The target is a Cro/CI family transcriptional regulator from Lactobacillales: MNQWLKKKRESLGYTQESFAKEIGIAKTTYSSYEQGYRNPTVQTAKKMAKILQVPWTIFFDEEVLETYDF

The starting antibody Fv, numbered sequentially along each chain: VH: EVQLVQSGAEVKKPGESLNISCKASGYNFTMYIIAWVRQLPGKGLEWMGIIIPFIDQTRYSPSFQGQVTISADKSISTAYLQWRSLKASDSAVYYCARRDPLKKAYDLWGRGTLVTVSS VL: QSVLTQPPSVSGAPGQRVTISCAGSSSNIGGRNSVYWYQQLPGTAPKLLIYGNNKRASGVPDRFSGSKSGTSASLAITGLQAEDEADYYCQSRDKSLRGMAVFGTGTKVTVL

This is the structural model for those sequences.
Amino acid sequence: MNQWLKKKRESLGYTQESFAKEIGIAKTTYSSYEQGYRNPTVQTAKKMAKILQVPWTIFFDEEVLETYDF
Amino acid sequence: EVQLVQSGAEVKKPGESLNISCKASGYNFTMYIIAWVRQLPGKGLEWMGIIIPFIDQTRYSPSFQGQVTISADKSISTAYLQWRSLKASDSAVYYCARRDPLKKAYDLWGRGTLVTVSS
Amino acid sequence: QSVLTQPPSVSGAPGQRVTISCAGSSSNIGGRNSVYWYQQLPGTAPKLLIYGNNKRASGVPDRFSGSKSGTSASLAITGLQAEDEADYYCQSRDKSLRGMAVFGTGTKVTVL
Repeated sequence: MNQWLKKKRESLGYTQESFAKEIGIAKTTYSSYEQGYRNPTVQTAKKMAKILQVPWTIFFDEEVLETYDF
Repeated sequence: EVQLVQSGAEVKKPGESLNISCKASGYNFTMYIIAWVRQLPGKGLEWMGIIIPFIDQTRYSPSFQGQVTISADKSISTAYLQWRSLKASDSAVYYCARRDPLKKAYDLWGRGTLVTVSS
Repeated sequence: QSVLTQPPSVSGAPGQRVTISCAGSSSNIGGRNSVYWYQQLPGTAPKLLIYGNNKRASGVPDRFSGSKSGTSASLAITGLQAEDEADYYCQSRDKSLRGMAVFGTGTKVTVL
């Protein structure tokens, strides 16, 4: 689960649905990124990172990612 | 110029508090991870932990969890390493280092802060 | 316990080749974790030499090369020069530490 991603989205006032709409993907696809089941493509990561003001590499960075077994 | 400027050498006594700093210039501080690395006299490098400014999070090596506090002030592009109560065994050189997100390597280092703790 | 083990010292004459081993485990080098190398000249901060197992950082001469095999890595210095006299550290990430960094024990290179 990517708690940092949820926290960043919420701090900007987005729901999962409105954020997914802003970046042009399905809500269920976005939800899978917050849950940690899927990684975005580099292109999608860059779109999200621009809005969230984080380096796009965060989505692929083991040192930052929270590694919970589910 | 891209650099990390660390605060000056410290001579302290056991039980005193200490806050040492690492000021970044020439790049966007909030987009890069900063690590703190200890080097005991005549010994190797020890990764202590990181501040991740873009998500306001800190991670610690298990060996240093609860022993120090790592923080940052984004408004002045500065990372900190703090002790509440120094021990003689804390005498070391402390480095800050920036991690490049693509290389995932520490590509920029401060000059180090010598901390001497003696009774 | 040390996570990444290096020989305490190696030596060579000018022009010779020296190698520095870096022994890890399945949780770090033996996984999918990259190996990095740093040079620390006497009295100075460390400097990045090698990243991504075998890629030289900017400005690093091609006589420095890195490799990784199994749970171990190696730094080779060919054409050894007096200015190569320094301490060298390998570094990787460790799964048991949630992907956090671990350094090797360090190797002093002496030029005879």

All structures and outcomes here are computed predictions, not measurements.

Problem: What happens when VH arginine 99, in CDR-H3, is changed to tyrosine?

Solution: The modelled interface deteriorates sharply, so the starting sequence remains the working design. VH Arg99 forms salt bridges with target Asp61 and Glu63, whereas the variant has no reliable pose. A neutral ring cannot pair with these charges, which suggests that the arginine anchors the antibody.

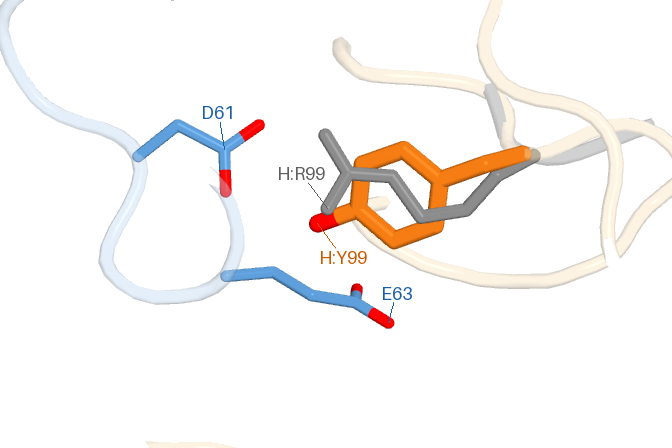
VH arginine 99 to tyrosine beside target Asp61 and Glu63, with the old side chain gray, the new one orange and target residues blue. Dashes in these pictures mark polar contacts in a single prediction; only those that persist from model to model count as bonds in the text.

Problem: How does VH phenylalanine 54 to tyrosine, in CDR-H2, fare?

Solution: Computed binding goes up, and the substitution joins the working design. VH Phe54 lies against target Val54, Pro55 and Ile58, with a backbone hydrogen bond to Lys8. Tyrosine keeps Val54 and Pro55 and trades the rest for Gln53, while VH Tyr32 reaches target Trp56 and VH Leu102 reaches target Val42. The more polar ring may suit the edge of this hydrophobic patch.

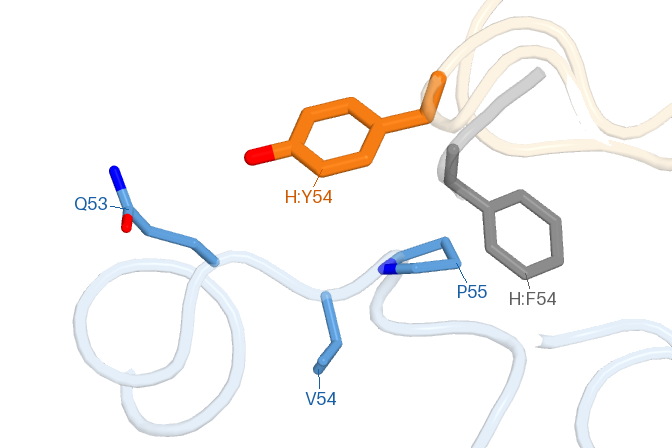
VH phenylalanine 54 to tyrosine, with target Gln53, Val54 and Pro55.

Problem: What follows from combining VH tyrosine 32 to asparagine, isoleucine 33 to tryptophan, arginine 59 to leucine and lysine 104 to arginine, across the heavy-chain loops?

Solution: The set is predicted to impair binding and is dropped. The pose shifts, and VH Asn32 loses target Trp56. VH Leu59 still touches target Thr67 but cannot form the salt bridge to Glu63. VH Arg104 exchanges a salt bridge with target Glu62 for a hydrogen bond to the Phe60 backbone. VH Trp33 retains the old contacts, and no single cause can be isolated.

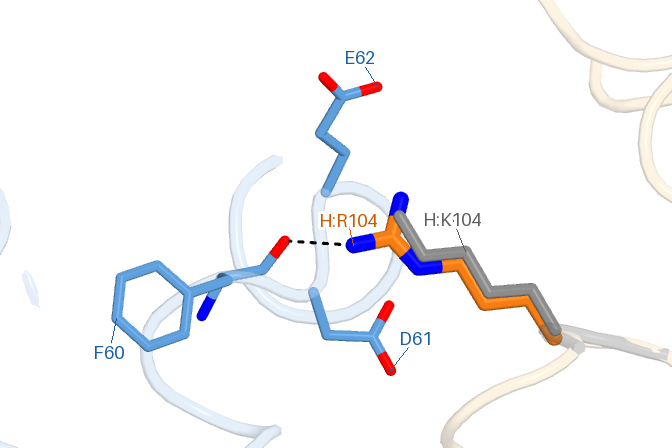
VH lysine 104 to arginine, with target Phe60, Asp61 and Glu62.

Problem: What about VH tyrosine 32 to arginine, isoleucine 55 to phenylalanine, arginine 59 to serine and arginine 99 to threonine together?

Solution: Computed binding falls steeply, and the working design stands. No dependable pose emerges. The original residues touch target Trp56, Tyr68, Thr67 and the acidic Asp61 and Glu63. Losing VH Arg99 is a plausible cause, given the first trial, though the others may contribute.

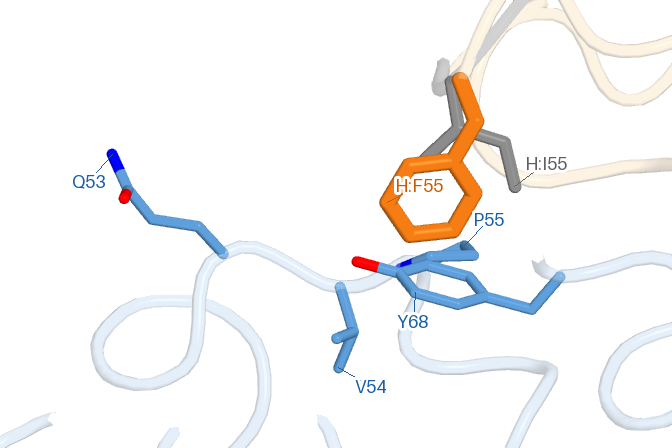
VH isoleucine 55 to phenylalanine, with target Gln53, Val54, Pro55 and Tyr68.

Problem: How does the interface respond to VH isoleucine 52 to tyrosine, in CDR-H2?

Solution: The modelled interface deteriorates badly, and isoleucine stays. VH Ile52 rests on target Val64 and Thr67. Tyrosine keeps Val64 but reaches toward Pro55 and hydrogen-bonds to Thr57. Meanwhile VH Ile50 loses target Thr67 and VH Tyr54 loses target Gln53. With these neighbours, the larger ring may disturb the loop's fit.

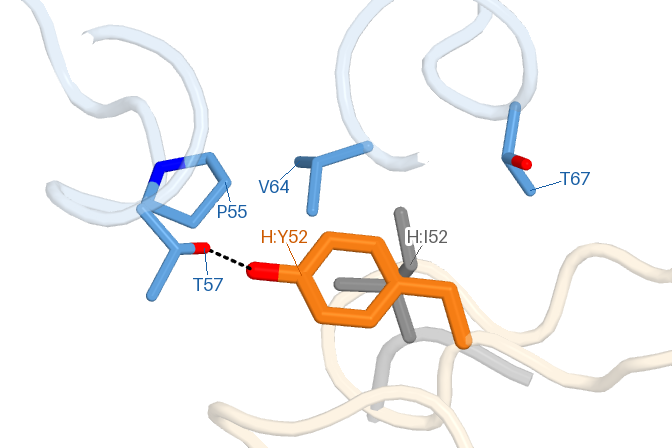
VH isoleucine 52 to tyrosine, with target Pro55, Thr57, Val64 and Thr67.

Problem: What if VH tyrosine 54 to glutamine and glutamine 57 to asparagine accompany VL arginine 93 to asparagine and arginine 98 to lysine, in CDR-L3?

Solution: This combination is predicted to impair binding severely and is discarded. The model cannot place the antibody with confidence. Gone are the ring covering target Val54 and Pro55 and the salt bridges from VL Arg93 to target Glu62, Glu63 and Glu66. Either loss could matter, while the other replaced residues only graze the target.

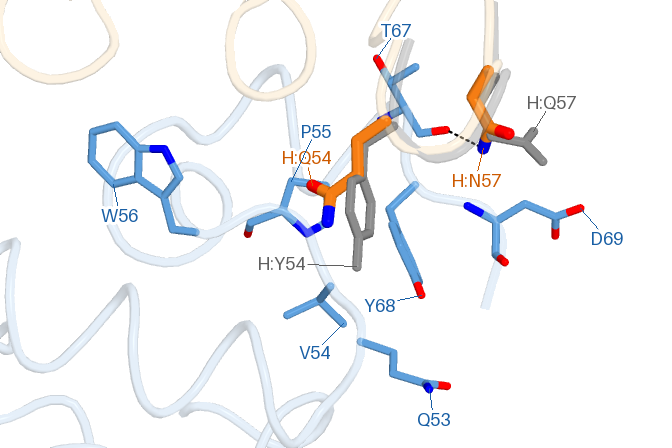
VH tyrosine 54 to glutamine and glutamine 57 to asparagine, with target Gln53 to Trp56 and Thr67 to Asp69.

Problem: What does VH tyrosine 32 to arginine, in CDR-H1, do alone?

Solution: Computed binding is essentially unchanged, so tyrosine is retained. VH Tyr32 lies against target Trp56, while arginine finds no lasting partner. That contact appears dispensable, and this substitution alone does not account for the fourth trial's result.

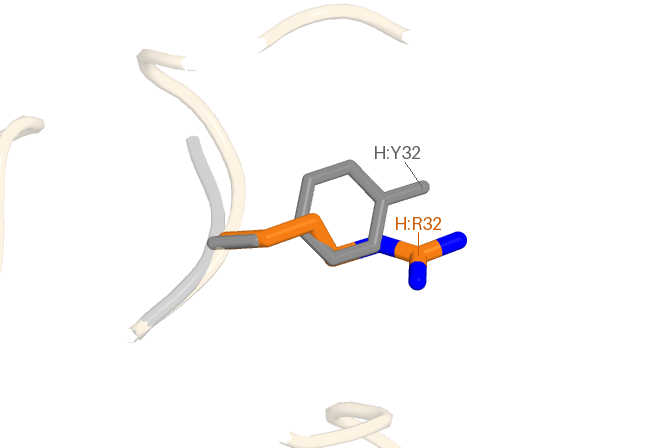
VH tyrosine 32 to arginine, with no target residue near enough to be drawn.

Problem: What comes of VH methionine 31 to alanine, tyrosine 32 to aspartate, arginine 59 to lysine and leucine 102 to phenylalanine?

Solution: Computed binding goes far down, and none is kept. VH Met31 covers target Pro55 and Trp56, but alanine only brushes Pro55. VH Asp32 has no steady partner, VH Lys59 scarcely reaches target Glu63, and VH Phe102 meets target Thr57 instead of Val42 and Phe60. The pose moves, perhaps because several supports weaken together.

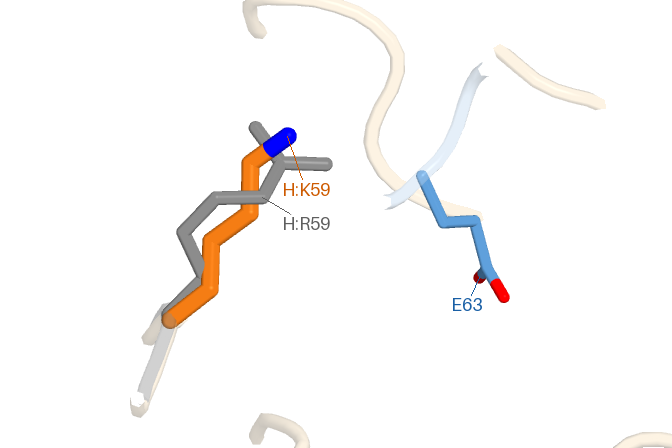
VH arginine 59 to lysine, with target Glu63.

Problem: What is the effect of VH lysine 104 to glutamine, in CDR-H3?

Solution: The modelled interface holds about level, and lysine stays. The salt bridge to target Glu62 gives way to hydrogen bonds with the backbone of Phe60 and Glu62, while contact with Asp61 persists. A neutral hydrogen-bond donor apparently compensates for the lost charge.

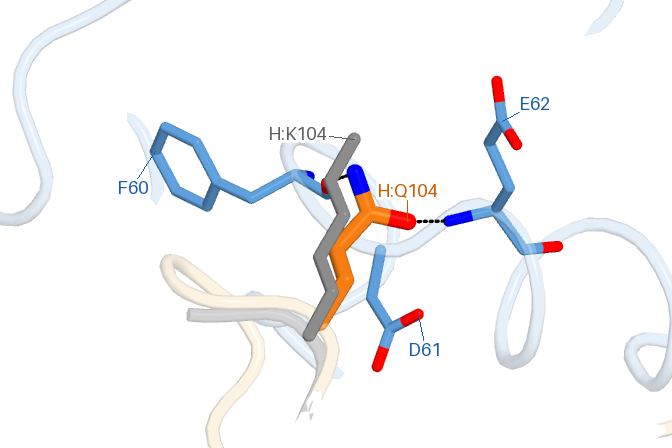
VH lysine 104 to glutamine, with target Phe60, Asp61 and Glu62.

Problem: How does VL glycine 99 to aspartate, in CDR-L3, turn out?

Solution: It is predicted to impair binding and is not adopted. VL Gly99 skims target Glu63 and Glu66. Aspartate puts a negative charge beside Glu66, and VL Arg93 loses its salt bridges to target Glu62 and Glu66. Repulsion is the likely explanation.

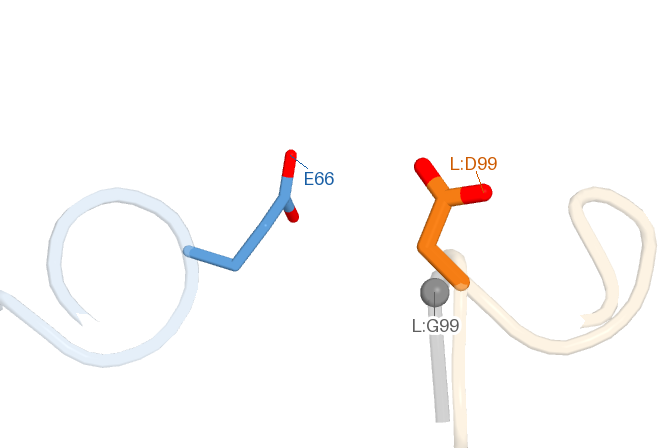
VL glycine 99 to aspartate, with target Glu66.

Problem: What results from VH isoleucine 33 to valine, tyrosine 54 to leucine, proline 101 to serine and lysine 104 to histidine?

Solution: The modelled interface deteriorates greatly, so the working design is unchanged. The original residues touch target Gln53 to Thr57 and Asp61 to Val64, but the variant has no trustworthy pose. Removing the VH Tyr54 ring may contribute, although this trial cannot separate the causes.

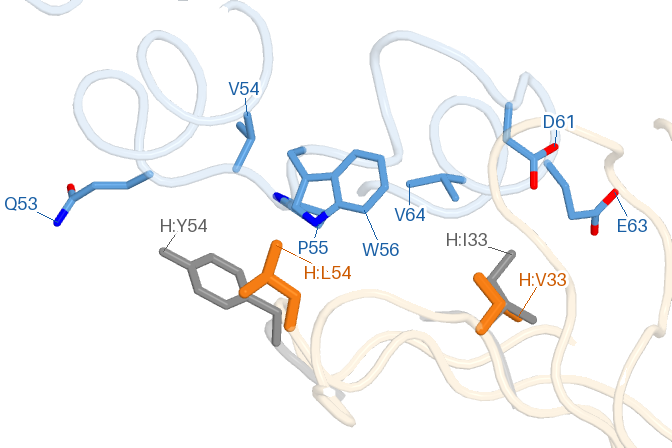
VH tyrosine 54 to leucine and isoleucine 33 to valine, with target Gln53 to Trp56, Asp61, Glu63 and Val64.

Problem: And VH isoleucine 50 to leucine, isoleucine 55 to leucine, arginine 59 to tyrosine and arginine 99 to phenylalanine?

Solution: Computed binding drops heavily, and the set is rejected. Again no convincing pose forms. The isoleucines, which touch target Glu63, Thr67 and Tyr68, change only in shape. The arginines lose the charges that pair with target Asp61 and Glu63, probably the greater cost.

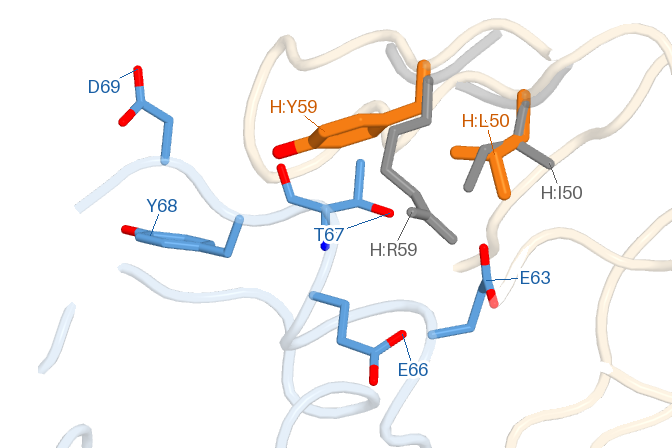
VH arginine 59 to tyrosine and isoleucine 50 to leucine, with target Glu63 and Glu66 to Asp69.

Problem: Where do VH isoleucine 33 to serine, isoleucine 52 to serine, glutamine 57 to aspartate and proline 101 to phenylalanine lead?

Solution: They are predicted to impair binding strongly and are left behind. Both isoleucines lie on target Val64, but the serines, like VH Asp57, make no stable contact. VH Phe101 meets target Pro55 and Thr57 in a shifted pose. Uncovering hydrophobic Val64 may be part of the penalty.

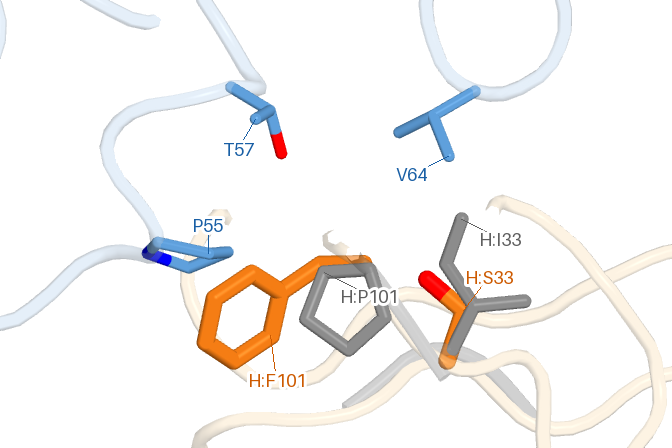
VH proline 101 to phenylalanine and isoleucine 33 to serine, with target Pro55, Thr57 and Val64.

Problem: What does VL glycine 99 to glutamate do?

Solution: Computed binding goes down, and glycine remains. The longer side chain reaches target Glu62 and Glu66, but VL Arg93 loses its salt bridge to the latter. As with aspartate, an acid seems poorly suited to this acidic helix.

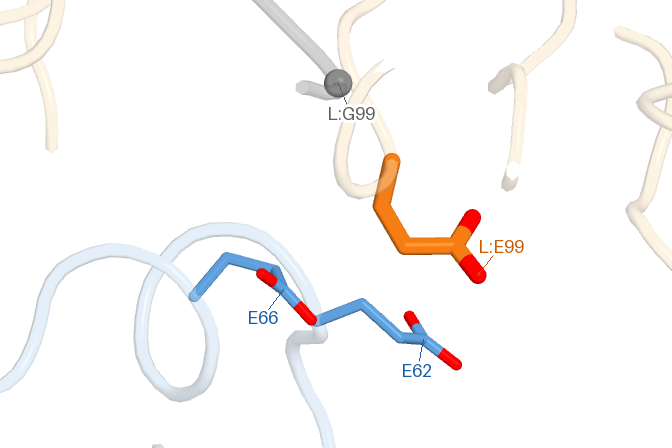
VL glycine 99 to glutamate, with target Glu62 and Glu66.

Problem: How does VH proline 101 to glycine, in CDR-H3, fare?

Solution: The modelled interface improves, and glycine enters the working design. Proline presses on target Trp56 and Thr57, while glycine only brushes Thr57 and Asp61. VH Met31 moves from target Trp56 and Thr57 to Gln53 and Val54, and VH Tyr54 gains a backbone hydrogen bond to target Lys8. A flexible loop may settle better, but similar shifts occur in poorer variants, so contacts alone do not explain the gain.

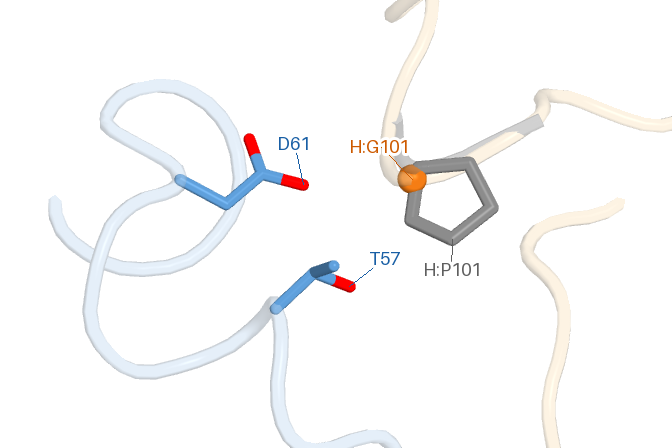
VH proline 101 to glycine, with target Thr57 and Asp61.

Problem: What happens with VH isoleucine 33 to glycine, isoleucine 52 to tyrosine and glutamine 57 to phenylalanine, plus VL glycine 99 to tyrosine?

Solution: The combination is predicted to improve binding and becomes the working design. VH Tyr52 keeps target Val64 and now hydrogen-bonds to Glu63. VH Phe57 takes over glutamine's contacts with target Thr67 and Tyr68. VL Tyr99 replaces a backbone hydrogen bond to target Glu66 with packing along Glu62 and Glu66, adding no negative charge.

VH Gly33 gives up a marginal contact with target Val64. Space freed there, or by VH Gly101, might explain why VH Tyr52 is now accommodated, but no substitution can be credited alone.

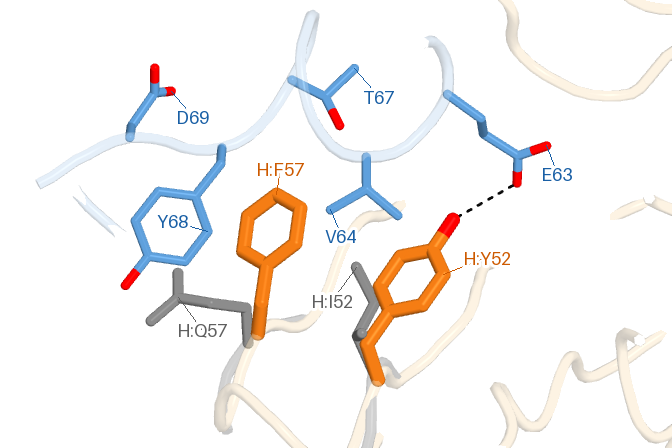
VH glutamine 57 to phenylalanine and isoleucine 52 to tyrosine, with target Glu63, Val64 and Thr67 to Asp69.

Problem: What about VH phenylalanine 57 to lysine, in CDR-H2?

Solution: Computed binding goes down, so phenylalanine stays. Lysine still lies against target Thr67 and Tyr68 but brings its charge close to target Lys7, and VL Arg98 loses target Thr67. Repulsion and the missing ring may both contribute.

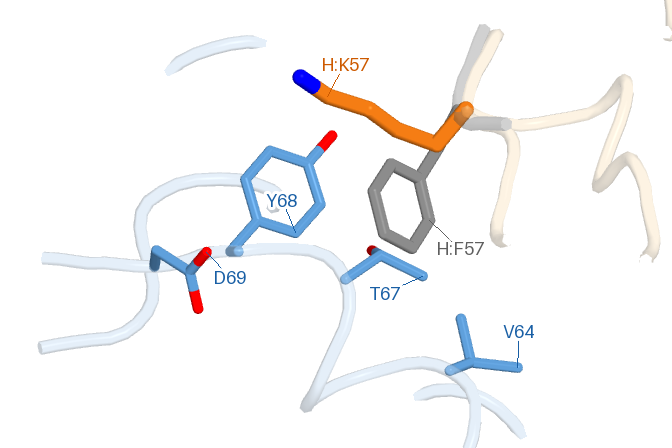
VH phenylalanine 57 to lysine, with target Val64 and Thr67 to Asp69.

The best design carries VH Gly33, Tyr52, Tyr54, Phe57 and Gly101 with VL Tyr99. Its modelled interface is confident, and its predicted binding is far better than at the start.

Its sequence: VH: EVQLVQSGAEVKKPGESLNISCKASGYNFTMYGIAWVRQLPGKGLEWMGIIYPYIDFTRYSPSFQGQVTISADKSISTAYLQWRSLKASDSAVYYCARRDGLKKAYDLWGRGTLVTVSS VL: QSVLTQPPSVSGAPGQRVTISCAGSSSNIGGRNSVYWYQQLPGTAPKLLIYGNNKRASGVPDRFSGSKSGTSASLAITGLQAEDEADYYCQSRDKSLRYMAVFGTGTKVTVL

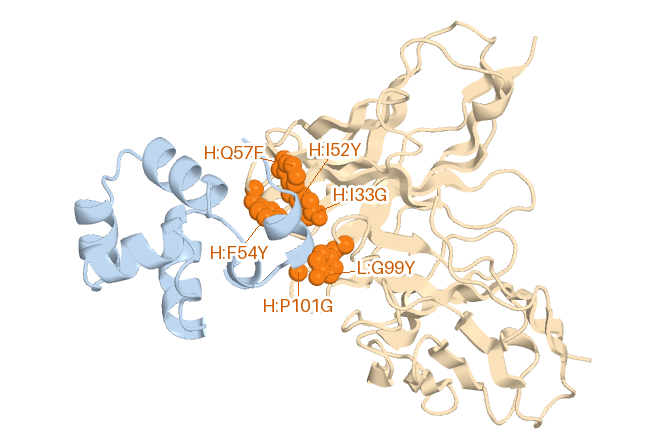
The final complex, with the target pale blue, the binder pale orange and side chains that differ from the start as orange spheres.

The predictions favor positive charge against the target's acidic stretch, above all VH Arg99 at Asp61 and Glu63. Target Glu62 accepts either lysine or glutamine at VH 104. The nonpolar surface favors hydrophobic cover: VH Met31 and Tyr54 over target Val54 and Pro55, VH Ile55 against target Trp4, Ile58 and Tyr68, and VH Leu102 on target Trp56 and Thr57. Glycine is preferred to proline at VH 101.

Aromatic rings at VH 52, VH 57 and VL 99, spanning target Glu62 to Tyr68, are favored as a group alongside VH Gly33. The predictions argue against replacing VH Arg99, introducing VH Tyr52 without those accompanying changes, placing an acid at VL 99 near target Glu66, or putting lysine at VH 57 near target Lys7.